# Reading a Binding Surface, One Mutation at a Time

The surface covered here belongs to a DUF4406 domain-containing protein from bacteria. Two helices and the loops beside them form it: greasy patches broken up by positively charged arginines, with a histidine and a tryptophan among them. The binder is a small helical protein that lays two of its own helices across this surface.

Every structure and every effect on binding described here is computed; none has been measured.

Target sequence: MRIYVAGPMTGFPNLNFPAFHEAARRLRAAGHEVVNPAEINADPSTGWVECMRADIRELVTCDAIHLLPGWERSRGATLEVHIAKTLGFEVTTHEEVTA

Starting binder sequence: NNELEERIRTEKKIQEVVSEAIEIFRKKMIKRYGIKSEEIEKIMDAKLEIAKESILAAYRKMDEEMFKQ

Co-folded model of the target and the binder:
């Protein structure tokens, strides 16, 4: 399954990239393809809209969205989640192993 | 002020982003399900237009809440 990782970056230590990379590693180890925004938009000088353009273009190629803790407080992640739900994606959370 | 102008400009850019993404998704669905029927494409396009409107409405609501802060 091709899975997009969504979560907050702004206001977190190291833009929360360690959490993104950890989730990507775990999902890939489980045999999934993973789109990781921290790998797409590594350059902090990229503006928010252009980050969203790159991220959302990749998101819609996916089948599911995986939600990191705190995604609800992120403007970008909230928009991405709404897009995924509207397009019928499978939604998983940081507690996916308990489902 | 400059903040309002930037919000309007950003919304227009997000409209473009969402439209571009919906087209990518449309092509994926056509390829994935082997869609060749014009009638089925018309139904899909109607659903995708509703989806685009929903996504943009969600963005505007989020943006309005942010502006009030």
């Amino acid at each position: 399954m091709r899975i997009y990782v969504a979560g907050p970056m702004t206001g977190f230590p190291n833009l929360n990239f360690p959490a993104f990379h950890e989730a990507a590693r775990r999902l890939r180890a489980a045999g999934h393809e993973v789109v990781n925004p921290a790998e797409i938009n590594a350059d902090p000088s990229t503006g928010w809209v252009e980050c969203m353009r790159a991220d959302i273009r990749e998101l819609v190629t996916c089948d599911a969205i995986h939600l990191l803790p705190g995604w609800e407080r992120s403007r970008g992640a909230t928009l991405e989640v709404h897009i995924a739900k509207t397009l019928g994606f499978e939604v998983t959370t940081h507690e996916e192993v308990t489902a | 002020n400059n903040e309002l102008e930037e919000r309007i400009r950003t919304e227009k850019k997000i409209q473009e982003v969402v439209s571009e993404a919906i087209e990518i998704f449309r092509k994926k669905m056509i390829k994935r399900y082997g869609i060749k029927s014009e009638e089925i494409e018309k139904i899909m396009d109607a659903k995708l237009e509703i989806a685009k409107e929903s996504i943009l409405a969600a963005y505007r609501k989020m943006d309005e809440e942010m502006f009030k802060q």

In the starting model, the binder's helix 1 runs along the target helix that carries W48, R53, R57 and V60. Binder residues V17, A21 and I24 supply nonpolar contacts there, E20 forms a salt bridge with target R53, and R32 forms one with target D63. The binder's helix 2 faces the target helix that carries R75, L79, H82 and I83, mainly through S54, I55, A58, Y59, M62 and M66. This design is the first current lead. Each mutant below is compared with the lead of the moment.

## E20F, F25N and K28A

What happens when three helix 1 residues change together? In the lead, E20 pairs with target R53, F25 packs against target L87, and the side chain of K28 hydrogen-bonds to the target backbone at V60 and C62 while also covering T61.

The mutant ranks far lower, so the lead stays. The binder shifts in the model. F20 now lies against target R53, I56 and R57, N25 hydrogen-bonds to T86, and A28 keeps only nonpolar contacts with V60 and L87. One plausible cause is the lost negative charge at position 20, which had faced an arginine, but the three mutations can't be separated.

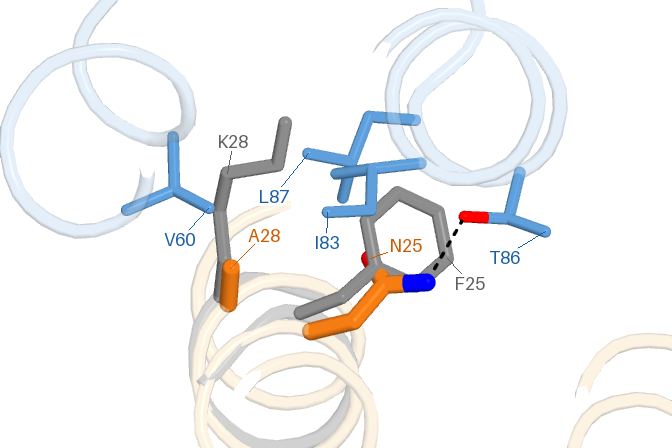
Close-up of K28A and F25N, with the old binder laid onto the new pose; old side chains are gray, new ones orange, and target residues V60, I83, T86 and L87 blue. The close-ups each come from a single predicted structure, whose polar contacts are dashed; some don't hold up in repeat predictions, and the text doesn't count them.

## I24Q, A58T and M66I

Can position 24 take a polar side chain? I24 sits in helix 1 against target R57 and V60. In helix 2, A58 touches target H82 and M66 rests on target R75.

The modelled interaction gets weaker, and the lead is kept. Q24 still meets V60 but loses R57. T58 adds a hydrogen bond to H82, and I66 stays on R75. A polar glutamine is probably a poorer match than isoleucine for nonpolar V60, though its companions may contribute.

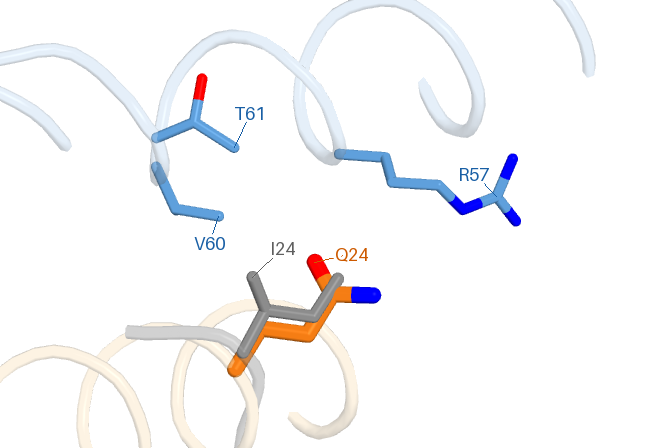
Close-up of I24Q in the binder, with target residues R57, V60 and T61.

## I55Q and M66D

How much depends on the nonpolar side chain at I55? In helix 2 it nestles among target H82, I83 and T86, while M66 lies on target R75.

This is a large predicted loss, and the lead doesn't change. The model no longer places the mutant with any confidence, so its contacts can't be read. Putting a polar group where isoleucine met I83 is a likely problem, but M66D changes at the same time.

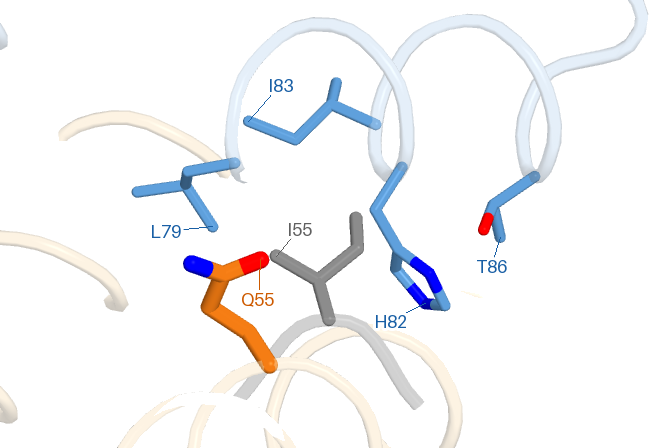
Close-up of I55Q, with the variant laid onto the earlier design's pose, and target residues L79, H82, I83 and T86.

## V17I and A58F

Is there room for more bulk on both helices? V17 packs against target R53 and I56, and the small A58 reaches only target H82.

The mutant ranks higher and becomes the current lead, so I17 and F58 are carried forward. I17 keeps the same two partners, F58 spreads over target T78, L79 and H82, and E20 now pairs with R57 as well as R53. The larger nonpolar side chains probably cover more of the surface, but the gain belongs to the pair.

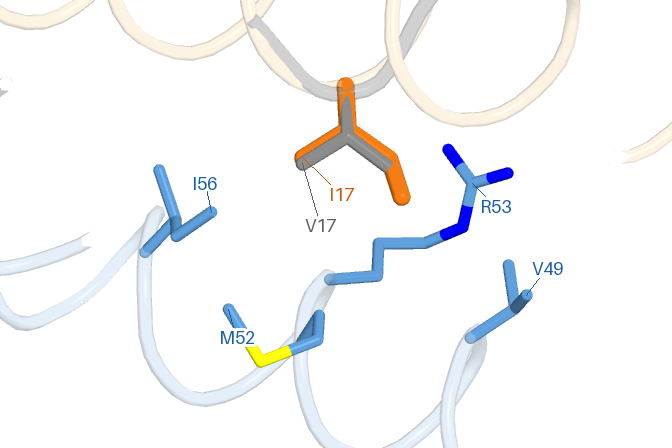
Close-up of V17I in the binder, with target residues V49, M52, R53 and I56.

## I50K and S54D

Does S54 need to stay a serine? It bonds to target H82 twice, once through its backbone and once through its side chain. I50, also in helix 2, has no steady contact with the target.

The ranking hardly moves, and the lead remains. D54 only grazes H82, K50 still finds no partner, and binder I22 settles against target L87. The hydrogen bonds at position 54 may therefore add little to the predicted binding.

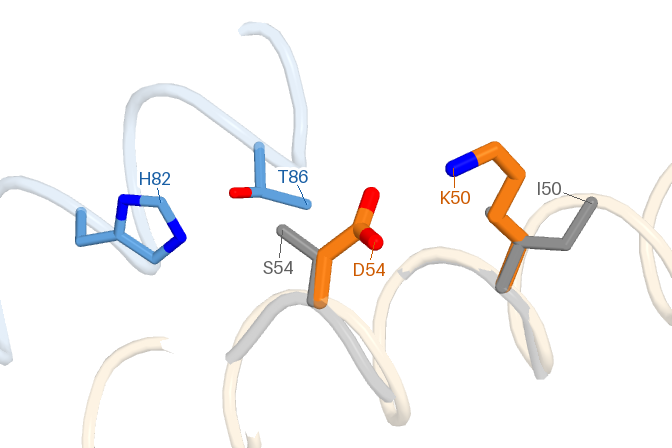
Close-up of S54D and I50K in the binder, with target residues H82 and T86.

## K13Q and K28E

Do these two helix 1 lysines need their positive charge? K13 lies along target V49. K28 hydrogen-bonds to the target backbone at V60 and C62 and covers T61.

Predicted binding is about level, and the lead holds its place. Q13 stays on V49, while E28 gives up the hydrogen bonds and just brushes T61. Binder F25 picks up target V60, and binder Y59 lets go of W48. The contacts alone don't explain why losing K28's bonds costs so little.

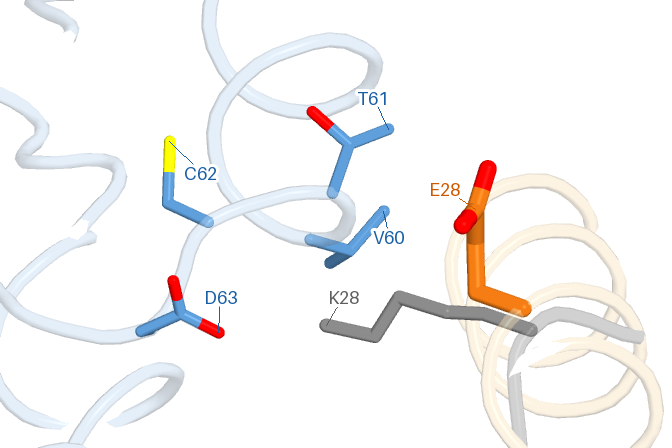
Close-up of K28E in the binder, with target residues V60, T61, C62 and D63.

## I22V and M66L

What do small trims do near the edges of the contact area? I22 in helix 1 only grazes target L87, and M66 in helix 2 rests on target R75.

There is no real change in rank, so the lead is retained. V22 has no steady partner and L66 makes only slight contact with R75. Both replacements are still nonpolar, and the contacts they weaken were probably minor ones.

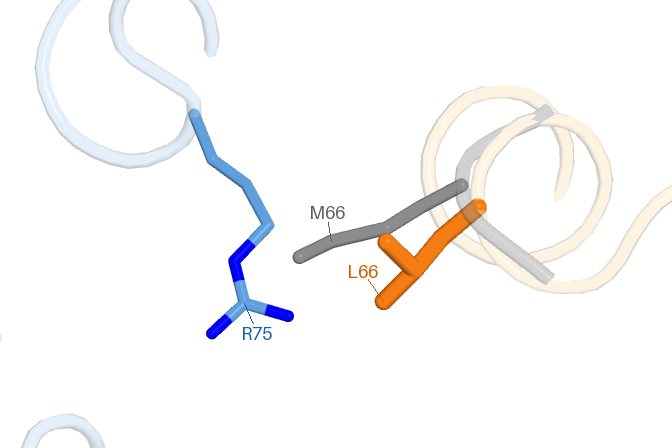
Close-up of M66L in the binder, with target residue R75.

## F25Y and M62L

Can F25 carry a hydroxyl group, and can M62 become a leucine? F25 packs on target L87, and M62 covers target R75.

The two designs come out nearly even, and the lead is unchanged. Y25 stays on L87 and adds a side-chain hydrogen bond to that residue's backbone. L62 holds R75 and reaches L79. Tyrosine keeps the aromatic ring and leucine stays nonpolar, which may be why both are tolerated.

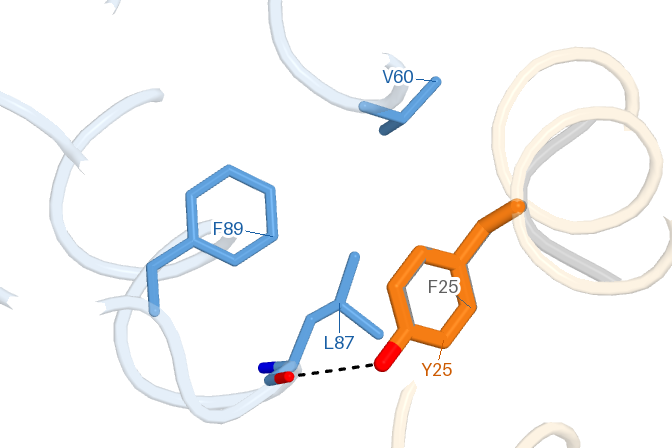
Close-up of F25Y in the binder, with target residues V60, L87 and F89.

## F25Y, L48M and I55L

What if F25Y is combined with two nonpolar swaps in helix 2? F25 packs on target L87, L48 barely meets that same residue, and I55 now sits against target I83 and T86.

The mutant falls far down the ranking, and the lead stays in place. Y25 makes the same contacts as before, but M48 and L55 have no steady partner, and S54 loses its backbone hydrogen bond to H82. Since F25Y was tolerated beside M62L, suspicion falls on the other two. Leucine's different shape may fit poorly at position 55.

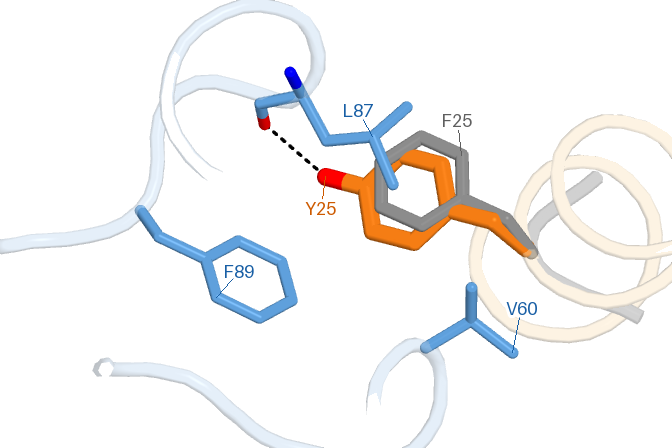
Close-up of F25Y in the binder, with target residues V60, L87 and F89.

## I24V and S54K

Would a slightly smaller nonpolar residue do at position 24? I24 touches target R57 and V60, while S54 bonds to target H82 through both backbone and side chain.

Little separates this mutant from the lead, which is kept. V24 holds V60 but not R57, K54 retains only the backbone hydrogen bond, and I22 leans on target L87. Valine is still nonpolar, which probably suits V60.

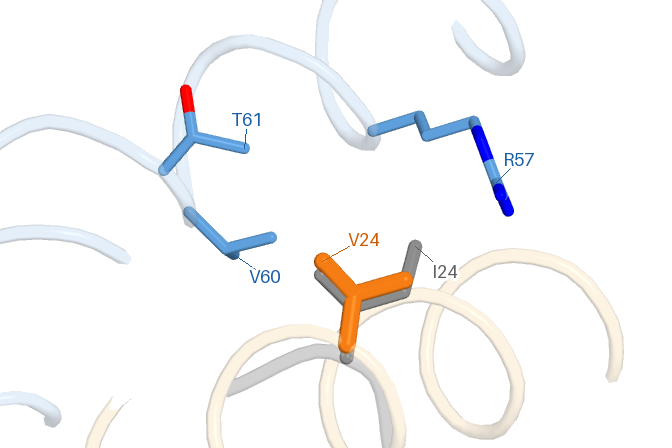
Close-up of I24V in the binder, with target residues R57, V60 and T61.

## R32Y, S54H and Y59V

What follows when a charge and an aromatic ring are both removed? R32 forms a salt bridge with target D63, S54 bonds to target H82, and Y59 covers target W48 and L79.

The predicted loss is large, and the lead carries on. Y32 has no steady contact, H54 keeps just the backbone hydrogen bond, and V59 scarcely reaches L79. Valine is much smaller than tyrosine and probably leaves surface uncovered, though the missing salt bridge could matter as much.

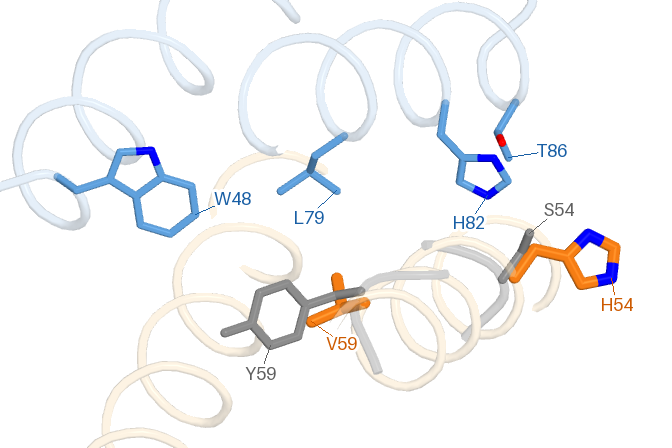
Close-up of S54H and Y59V in the binder, with target residues W48, L79, H82 and T86.

## E20Q, A21E and F58W

Can charge be moved along helix 1 while the ring at 58 grows? E20 pairs with target R53 and R57, the small A21 packs on target V60, and F58 spans target T78, L79 and H82.

The modelled interaction becomes much weaker, so the lead remains. No trustworthy placement emerges, which leaves the new contacts unknown. A charged, bulkier glutamate facing nonpolar V60 is one likely burden, but any of the three mutations could be responsible.

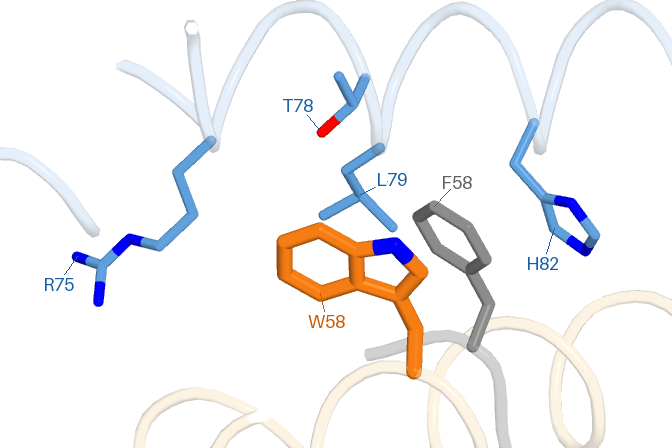
Close-up of F58W, with the variant laid onto the earlier design's pose, and target residues R75, T78, L79 and H82.

## I24D, F25I and M62L

What does a negative charge do at position 24? I24 packs on target R57 and V60, F25 on target L87, and M62 on target R75.

The mutant ranks far below the lead, which is retained. D24 hardly meets V60, I25 touches V60 and L87, and L62 makes only faint contacts. A21 also loses V60, although E16 gains a salt bridge with R53. A charge beside nonpolar V60 is the likeliest trouble, with F25I a possible partner in it. M62L was tolerated earlier beside F25Y.

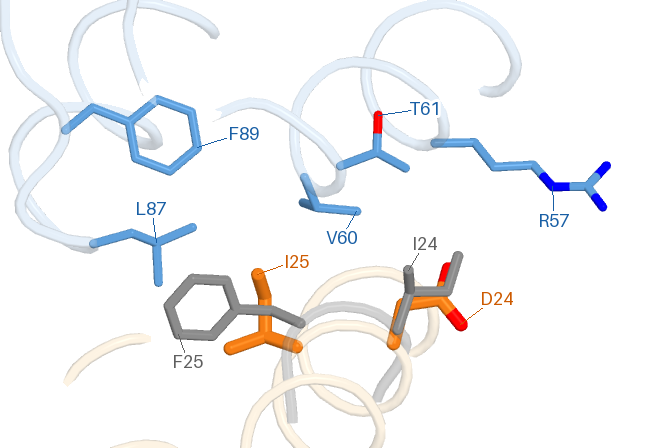
Close-up of F25I and I24D in the binder, with target residues R57, V60, T61, L87 and F89.

## I22N, F25V and I55L

How do three changes to nonpolar residues play out together? I22 grazes target L87, F25 packs on that same residue, and I55 meets target I83 and T86.

A steep predicted loss follows, and the lead doesn't move. The model can't settle on a pose, so contacts offer no explanation. Polarity at 22, a lost ring at 25 and the altered shape at 55 all remain possible causes.

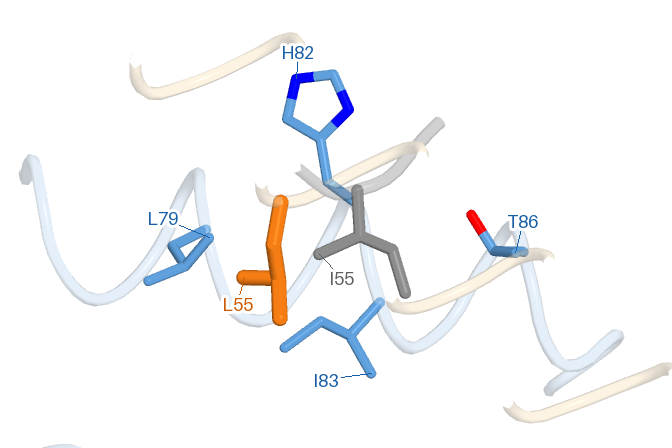
Close-up of I55L in the binder, with target residues L79, H82, I83 and T86.

## K13E and M62F

Does a bigger ring at position 62 help, next to a reversed charge at 13? K13 lies on target V49, and M62 on target R75.

The mutant ranks lower, and the lead is kept. Yet E13 stays on V49, F62 covers both R75 and T78, and several neighbors gain contacts, while Y59 loses W48 and M66 loses R75. The contacts don't account for the result.

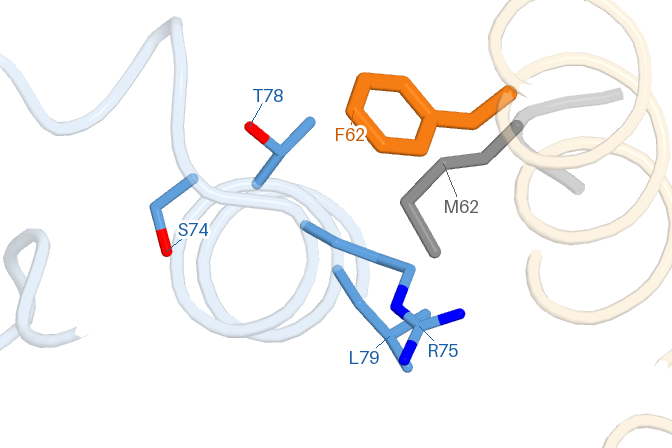
Close-up of M62F in the binder, with target residues S74, R75, T78 and L79.

## E11A, S54N and F67H

Can residues with no steady target contact matter? E11 in helix 1 and F67 in helix 2 have none, while S54 bonds to target H82 through backbone and side chain.

This mutant ranks higher and takes over as the current lead, so all three mutations are carried forward. N54 keeps a side-chain hydrogen bond to H82 without the backbone one, and A11 and H67 still touch nothing steadily. The contacts show no clear source for the gain.

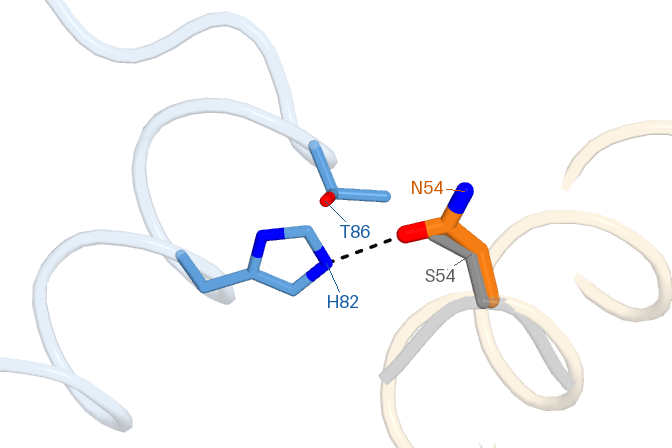
Close-up of S54N in the binder, with target residues H82 and T86.

## A21G and M66A

How small can these two positions become? A21 packs on target V60, and M66 on target R75.

Rank stays essentially the same, and the lead stands. G21 only skims V60, and A66 has no steady contact. Both side chains probably contribute little to the predicted binding.

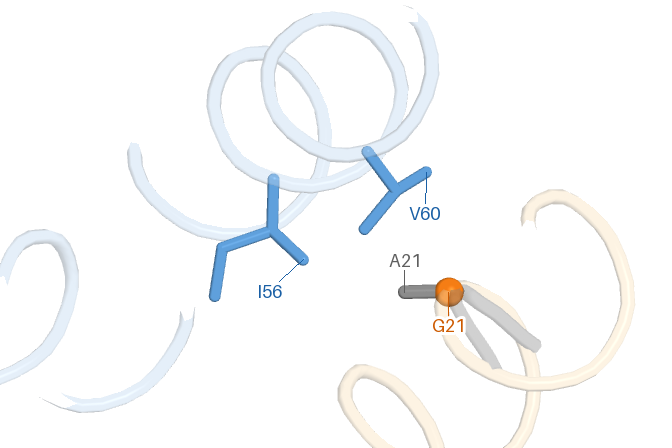
Close-up of A21G in the binder, with target residues I56 and V60.

## The final design

The best design overall carries V17I and A58F together with E11A, S54N and F67H. It is predicted to bind better than the starting design.

Final binder sequence: NNELEERIRTAKKIQEIVSEAIEIFRKKMIKRYGIKSEEIEKIMDAKLEIAKENILAFYRKMDEEMHKQ

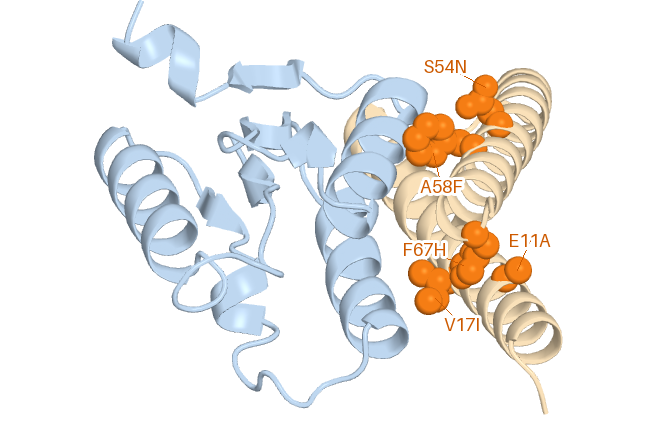
The whole final complex, with the target pale blue, the binder pale orange, and side chains that differ from the start shown as orange spheres.

## What this target wants from a binder

The predictions favor a nonpolar stripe on helix 1. Position 24 should be isoleucine or valine, since glutamine and aspartate there both appear in lower-ranked mutants. Position 25 favors an aromatic residue: tyrosine is tolerated, while asparagine, isoleucine and valine all occur in steep losses, always with companions. Position 21 can shrink to glycine, but glutamate there coincides with a large loss.

On helix 2, isoleucine at 55 looks hardest to replace, as every mutant that changes it falls far, though never alone. Phenylalanine at 58 arrived with I17 in a gain, so the two share the credit. Tryptophan at 58 appears only in a poor combination. Keeping tyrosine at 59 and arginine at 32, opposite target D63, is sensible but not proven separately.

Glutamate at 20 is a cautious choice. Both mutants that replace it rank far lower, but its salt bridges are absent from the final predicted contacts. Positions 54 and 66 tolerate several side chains, and leucine is acceptable at 62. Even K28, despite its hydrogen bonds, can become glutamate beside K13Q without a clear change.

Above all, the predictions favor avoiding polar or charged side chains against target V60, and leaving I55 alone.